The binder covers a patch of a CENP-V/GFA domain-containing protein from Agaricomycetes fungi, where several strands meet their surrounding loops and a helix. This surface mixes leucines, valines and prolines with polar and charged side chains.

The target's sequence: MTEAKYRGGCLCGDVKIAIDVEPQLHALCHCTDCQQESGSANMPDVVFPPGSVKVVKGSTTLFDDEKPSGNHVRHYFCGRCGSSLWTSVDALGKVEAVKLGTFSGPDGTGTEFFKPTGELFVKSKQKWLPAVEGAQQWQGMPS

The starting binder, 64 residues long: GPSEEEMALMRAAHGPFAASFFPVFVQQKREEGNPALDPDKMTPEQLIEAFRRWLEDAKDAPLG

The two are predicted to dock like this:
């Protein structure tokens, strides 16, 4: 393949990724870890099967966050500009949650194609944010 | 991966969003190789309950 199905990268351009499979789901996560990591109210994630993300330029830095359960959430980011690119989530079979802002589209809009279909950790959602129309709402993870 | 029939059962039991994780659950359990939790040997009712427990075990594992 000369072109990937999905492409993305960090702010400074040092790291680029490619993904050749469709995502499993589109989520907007309001947990406090996502708020801290993003420096924002939440993190929109596009979730792919394990092993989907390929680094095609540069290399990532790893922050390996071991949760009290013993499960790891591994954050892959650009060591130069700090852009968070994706996480690997042990508790969910090592799915790769790609941060929506990482994607670039063929016309430069990047992110419009991945509207969330579910909102997670609504128990910590900022009160001034309305619910995403049509998305299912969960206090934590789906149950 | 899971059949469309299995996916439809998971969507009916857990909703379409949560059911999107079912292929990952199946792949993980097959790789672990535990015969007591082999998804290929479970009834539909057992699969529904096993997947529910798997989701519950992940409830404190945010994506970020």

At the outset, Phe17 and Phe21 on the binder's second helix lie against the target's Leu25, Trp54 on the third helix meets the target's Leu92, and the binder's tail reaches across to Asp45 and Thr87. Every structure and binding effect here is a computed estimate, and none has been measured. Each variant is built on, and compared with, the best design so far, called the template.

What does F17Q do in the second helix? Predicted affinity is much higher, and the variant becomes the template. Phe17 lay among the target's Leu25, Ala27, Leu120, Trp138 and Pro142. Gln17 still touches Leu25 and Trp138, and adds hydrogen bonds to Thr117 and its backbone. Although the site looks greasy, it has a polar edge that an amide can satisfy and a phenyl ring cannot, which probably explains the gain.

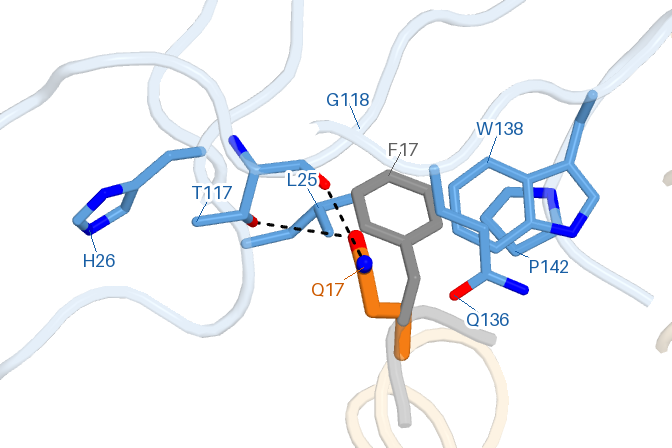
F17Q beside the target's Leu25, Thr117 and Trp138, with the old side chain in gray, the new one in orange and target residues in blue. Throughout, dashed lines are the polar contacts of just the one model drawn; the discussion ignores those that don't recur across predictions.

How does G64L fare at the tip of the tail? It is expected to be a far weaker binder. Gly64 made a backbone hydrogen bond to the target's Lys67, whereas the leucine variant cannot be placed reliably on the target. A bulky hydrocarbon may be hard to accommodate here.

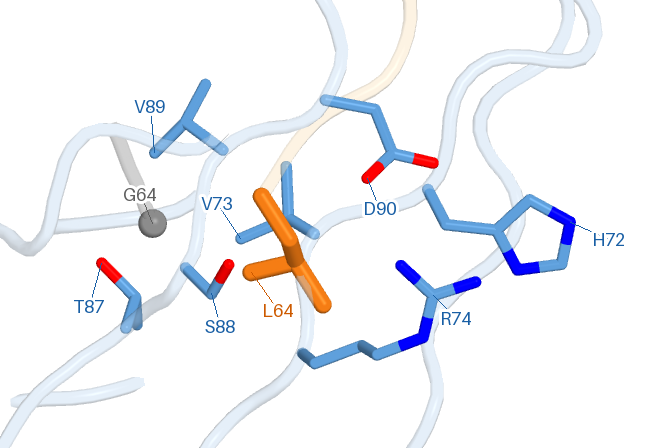
G64L, laid onto the template's pose, near the target's Val73, Thr87 and Val89.

What about P62I, also in the tail? Predicted binding is much weaker. Pro62 rested against the target's Cys31 and Lys67, and with isoleucine no dependable binding arrangement emerges. Proline restricts the backbone, so its ring may help hold the tail in shape.

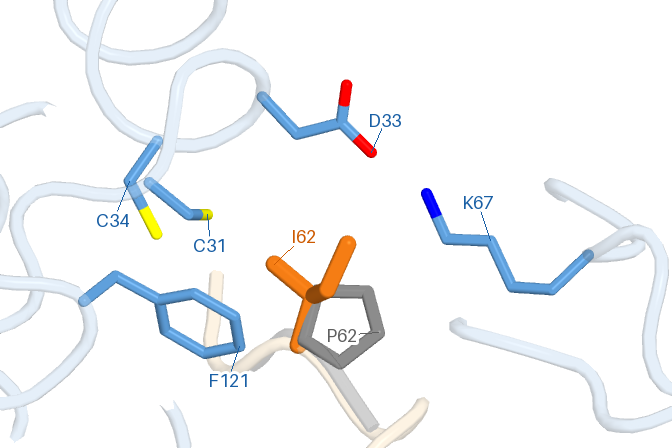
P62I with the target's Cys31, Asp33 and Lys67.

What happens with V24L, back in the second helix? The variant underperforms badly in silico. Val24 sat against the target's Pro50, Gly93 and Val95, but with leucine the binder's position becomes uncertain. Both residues are hydrophobic, so the likely difficulty is leucine's longer reach in a tight space.

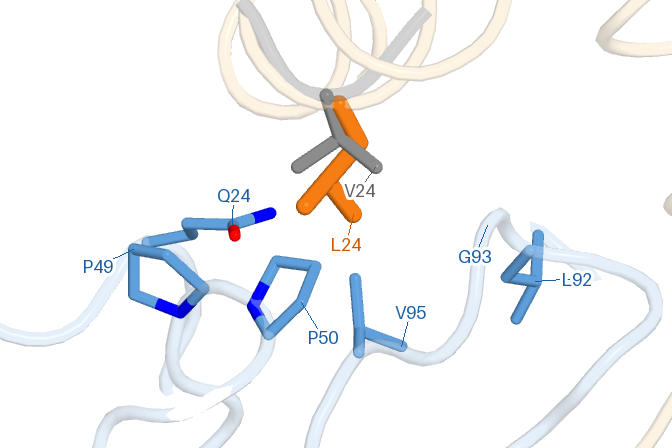
V24L, laid onto the template's pose, beside the target's Pro50, Gly93 and Val95.

How does Q17H compare? Predicted affinity is about unchanged, and the template keeps Gln17. Histidine preserves the hydrogen bonds to the target's Thr117 and the contacts with Leu25 and Trp138, while also touching Pro142. A ring is evidently acceptable here, and hydrogen bonding seems to be what sets these two residues apart from phenylalanine.

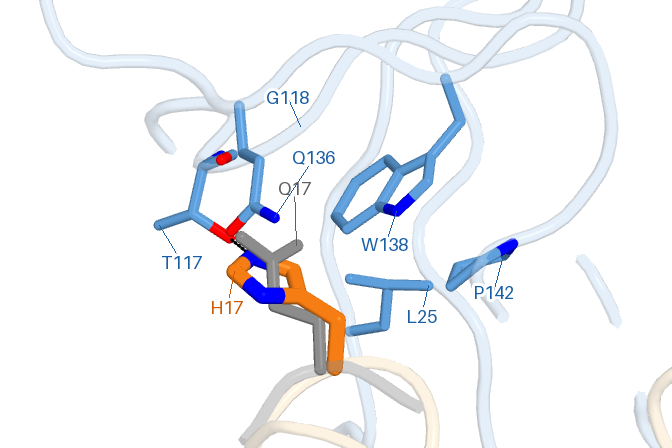
Q17H among the target's Leu25, Thr117, Trp138 and Pro142.

What comes of combining A18W, V24K and P62L? Predicted binding is far weaker, with no trustworthy placement on the target. Ala18 had fitted against the target's Pro142 and Ser143, where tryptophan would need much more room. The other edits lengthen position 24 and remove Pro62, both costly moves earlier, so the blame cannot be assigned to any one.

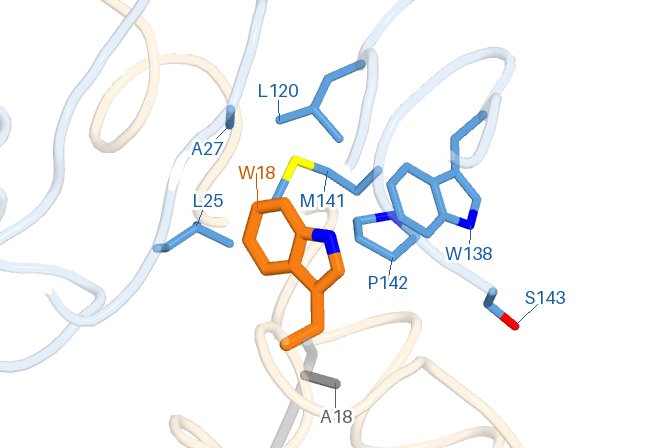
A18W near the target's Trp138, Pro142 and Ser143.

What does V24S bring? This variant is expected to be a stronger binder and takes over as the template. Ser24 keeps valine's contacts with the target's Pro50 and Gly93, gives up Val95, and hydrogen bonds to the backbone of Leu92. Along the helix, Gln17 gains a hydrogen bond to the target's Trp138, and Phe21 reaches Met141. The smaller side chain may let the whole helix settle more comfortably.

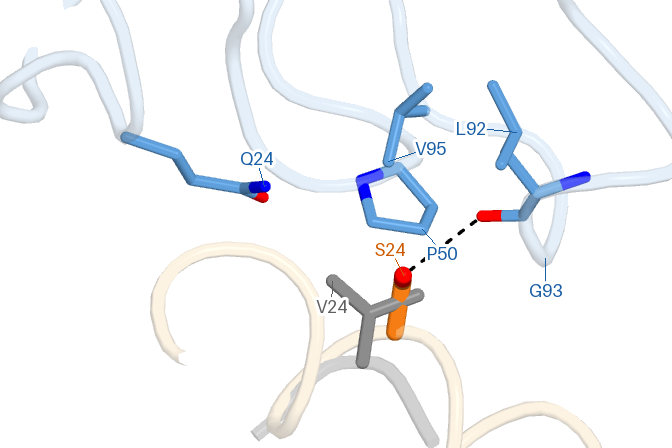
V24S with the target's Pro50, Leu92 and Gly93.

How do Q27I, L37D and G64S fare together? They outperform the template in silico, and all three are carried forward. Gly64 had offered only a backbone hydrogen bond, to the target's His75. Ser64 keeps that, adds another to Lys67, nestles against Asp33 and Cys34, and hydrogen bonds to Glu37 and Lys99. A small hydroxyl suits such charged surroundings.

In the second helix, Ile27 touches the target's Pro50 as glutamine did, while the binder's loop residue 37 makes no lasting contact in either form. Serine shows the most visible change, but this variant cannot divide the credit.

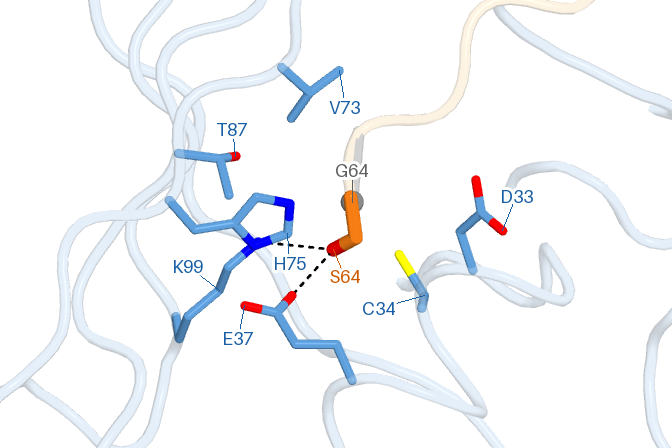
G64S among the target's Asp33, Glu37, His75 and Lys99.

What is the effect of P62Q? Predicted affinity is lower. Pro62 now lies against the target's Asp33 and Lys67; glutamine keeps Asp33 but trades Lys67 for Cys31. Its neighbor Leu63 shifts too, leaving the target's Met141 and meeting Ala97 and Lys99. This rearrangement fits the idea that proline sets the tail's shape.

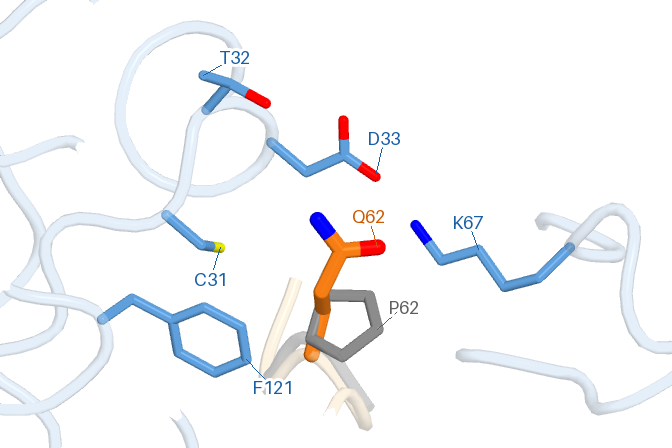
P62Q beside the target's Cys31, Asp33 and Lys67.

What happens when S20A, K59A and S64G arrive together? The result is expected to be a much weaker binder. Ala20 keeps serine's backbone hydrogen bond to the target's Gln24, and Ala59, in the third helix, keeps lysine's backbone pairing with Met141. Gly64, however, retains only its link to Lys67. That is the clearest local loss, though the other edits may contribute.

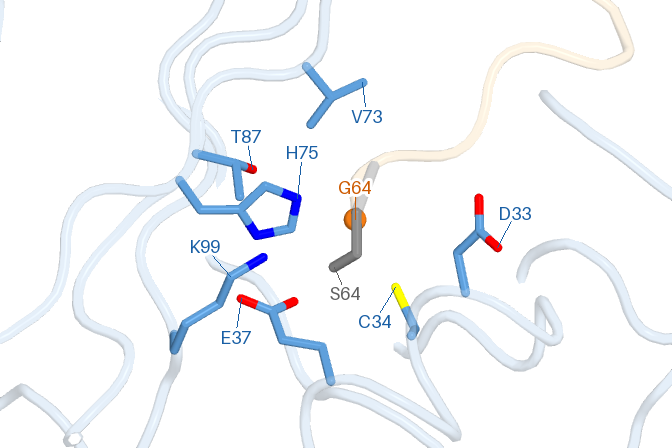
S64G with the target's Glu37, His75 and Lys99.

And the combination of S24K, K59E and D60S? Predicted binding is far weaker, and the complex has no reliable arrangement. In the template, Ser24 now only grazes the target, Lys59 pairs with the backbone of Met141, and Asp60 forms a salt bridge with the target's Lys123. Serine cannot supply that charge, and lysine may crowd position 24, but these effects cannot be separated from the charge reversal at 59.

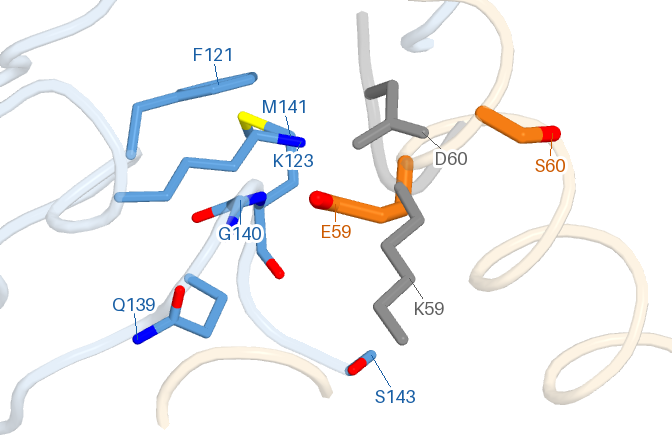
K59E and D60S, laid onto the template's pose, near the target's Lys123 and Met141.

What if S24V, I27Q and S64G restore three starting residues? The variant underperforms by a wide margin in silico. Val24 presses against the target's Pro50, Gly93 and Val95 again, Gln27 lacks isoleucine's steady contact with Pro50, and Gly64 loses the hydrogen bonds to Glu37, His75 and Lys99. Gln17 also lets go of its hydrogen bond to the target's Trp138. Valine's closer contact evidently does not make up for the losses.

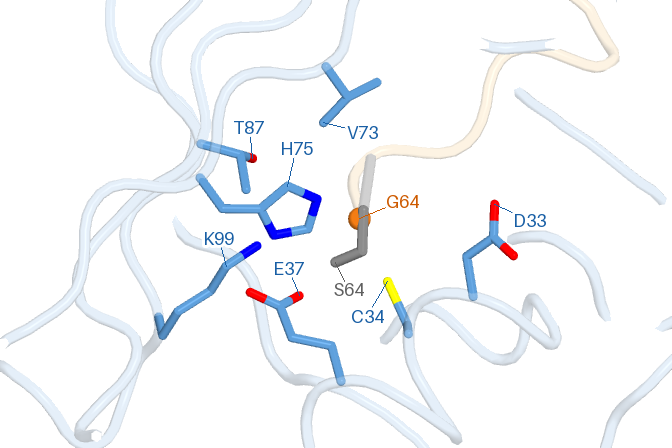
S64G near the target's Asp33, Cys34 and Glu37.

How does K59L fare alone? Predicted affinity is much lower. Leucine keeps the backbone pairing with the target's Met141, so the local contacts do not explain the drop. Farther away, Gln17 loses hydrogen bonds to the target's Thr117 and Trp138, along with its contact with Gln136, suggesting an indirect effect on how the binder sits.

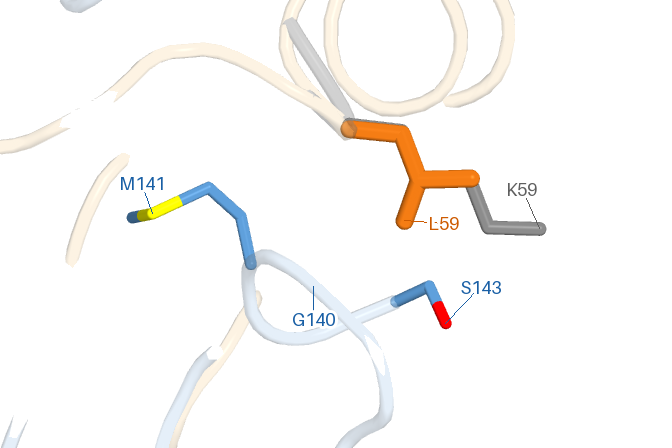
K59L beside the target's Gly140, Met141 and Ser143.

What does S64G do by itself? Predicted binding is weaker. Glycine holds on to the target's Lys67 but gives up Asp33, Cys34, Glu37, His75 and Lys99. This isolates a real contribution from serine within the predictions. The drop is smaller than in either combination containing S64G, so the accompanying edits probably carried costs of their own.

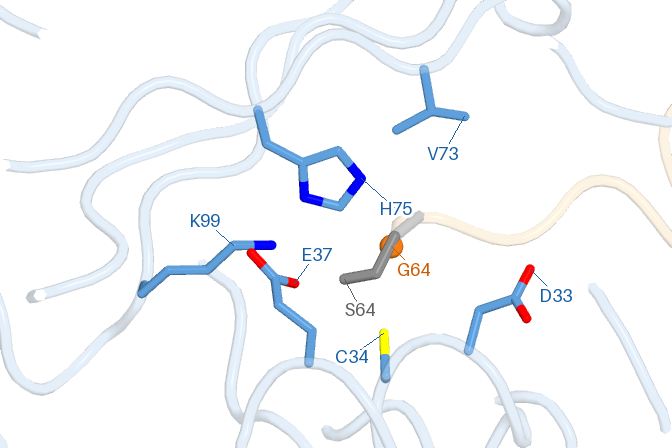
S64G with the target's Cys34, Glu37, His75 and Lys99.

What comes of Q17K, L55H and A58E? This variant is expected to bind far more weakly, and its position on the target is unresolved. Lysine cannot accept hydrogen bonds as Gln17's amide can, and it brings a charge beside the target's Leu25. In the third helix, Leu55 and Ala58 had only brushed the target, near Pro142 and Leu92 respectively. Making them polar could also hurt, so the cause stays open.

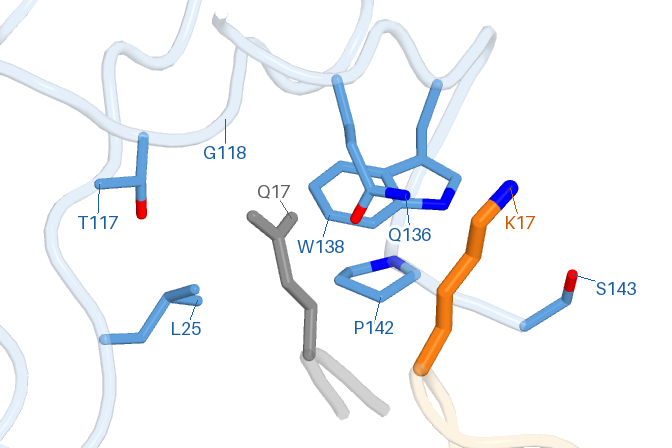
Q17K among the target's Leu25, Thr117 and Trp138.

How does S20V play out in the second helix? Predicted affinity falls sharply. Valine keeps serine's contact and backbone hydrogen bond with the target's Gln24, so nothing obvious breaks locally. One turn away, though, Gln17 loses hydrogen bonds to the target's Thr117 and Trp138. The branched side chain may nudge the helix out of alignment.

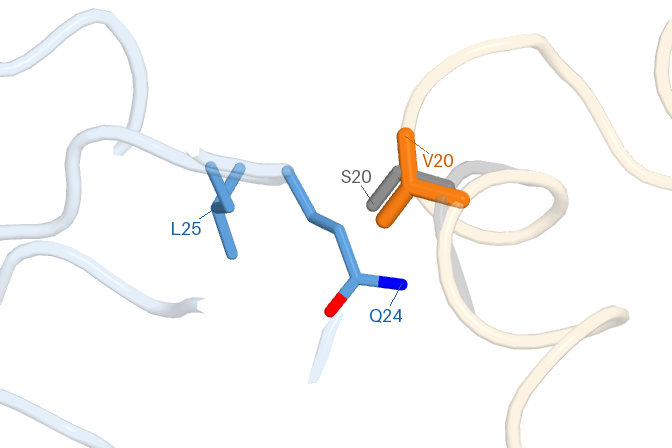
S20V beside the target's Gln24 and Leu25.

What about A18L, K59R and L63A together? They underperform heavily in silico, leaving no credible binding arrangement. Leucine adds bulk where Ala18 met the target's Pro142 and Ser143, while alanine removes most of the Leu63 side chain that touched Asp45 and Met141. Arginine at least preserves the charge at 59. Crowding and lost contact are both plausible, but neither is isolated.

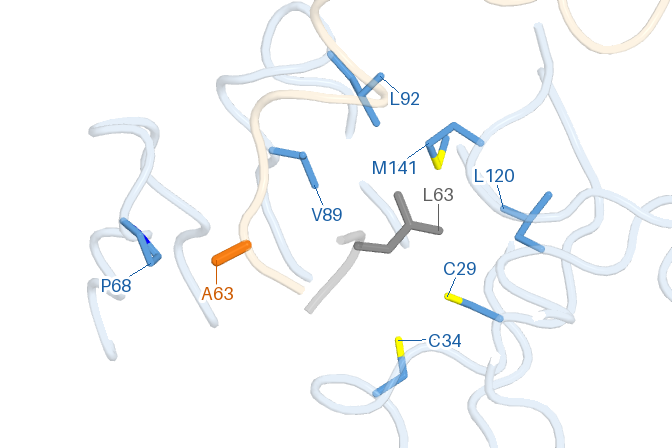
L63A, laid onto the template's pose, near the target's Cys29, Leu120 and Met141.

How do Q17N, A18P and A58V compare with the template? Predicted binding is weaker. The shorter Asn17 still hydrogen bonds to the target's Thr117 but swaps glutamine's bond to Trp138 for one to Gln136. Pro18 adds Trp138 to alanine's contacts, though proline can strain a helix. Val58 meets the target's Leu92 more firmly than alanine did, while Phe21 loses it. Any of these changes could be responsible.

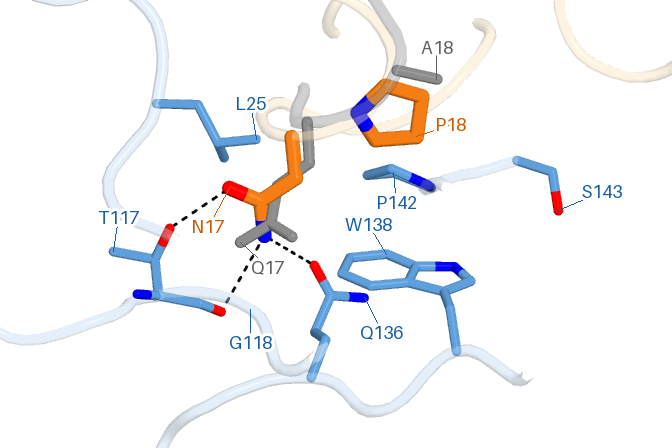
Q17N and A18P with the target's Thr117, Gln136, Trp138 and Pro142.

The best design overall carries F17Q, V24S, Q27I, L37D and G64S. It is expected to be a much stronger binder than the starting design, and its interface is predicted with confidence.

Its sequence: GPSEEEMALMRAAHGPQAASFFPSFVIQKREEGNPADDPDKMTPEQLIEAFRRWLEDAKDAPLS

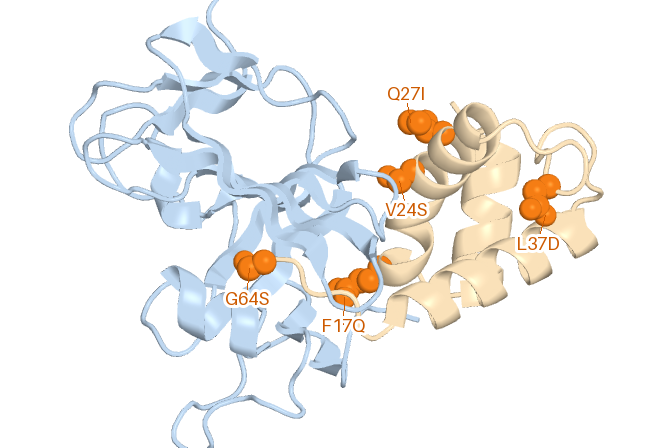
The final complex, with the target in pale blue, the binder in pale orange and side chains that differ from the start as orange spheres.

For this target, the predictions favor a hydrophobic center with polar anchors on either side. The binder's Phe21 forms that center against the target's Leu25, Val47, Leu92, Val95, Met141 and Pro142, helped by Trp54 on Leu92, although neither binder residue was varied. Position 17 is best served by a neutral hydrogen-bonding side chain, glutamine or histidine, that reaches the target's Thr117. Position 64 favors serine, which engages the target's Glu37 and Lys99.

Between the anchors, the predictions favor serine at 20 and 24, lysine at 59 and proline at 62. Ala18, Ile27, Leu63 and Asp60, with its salt bridge to the target's Lys123, also look worth keeping, though they were changed only in combinations. The main thing to avoid is adding hydrophobic side chains simply because a position touches the target: valine at 20, isoleucine at 62, and leucine at 24, 59 or 64 each lowered predicted affinity sharply.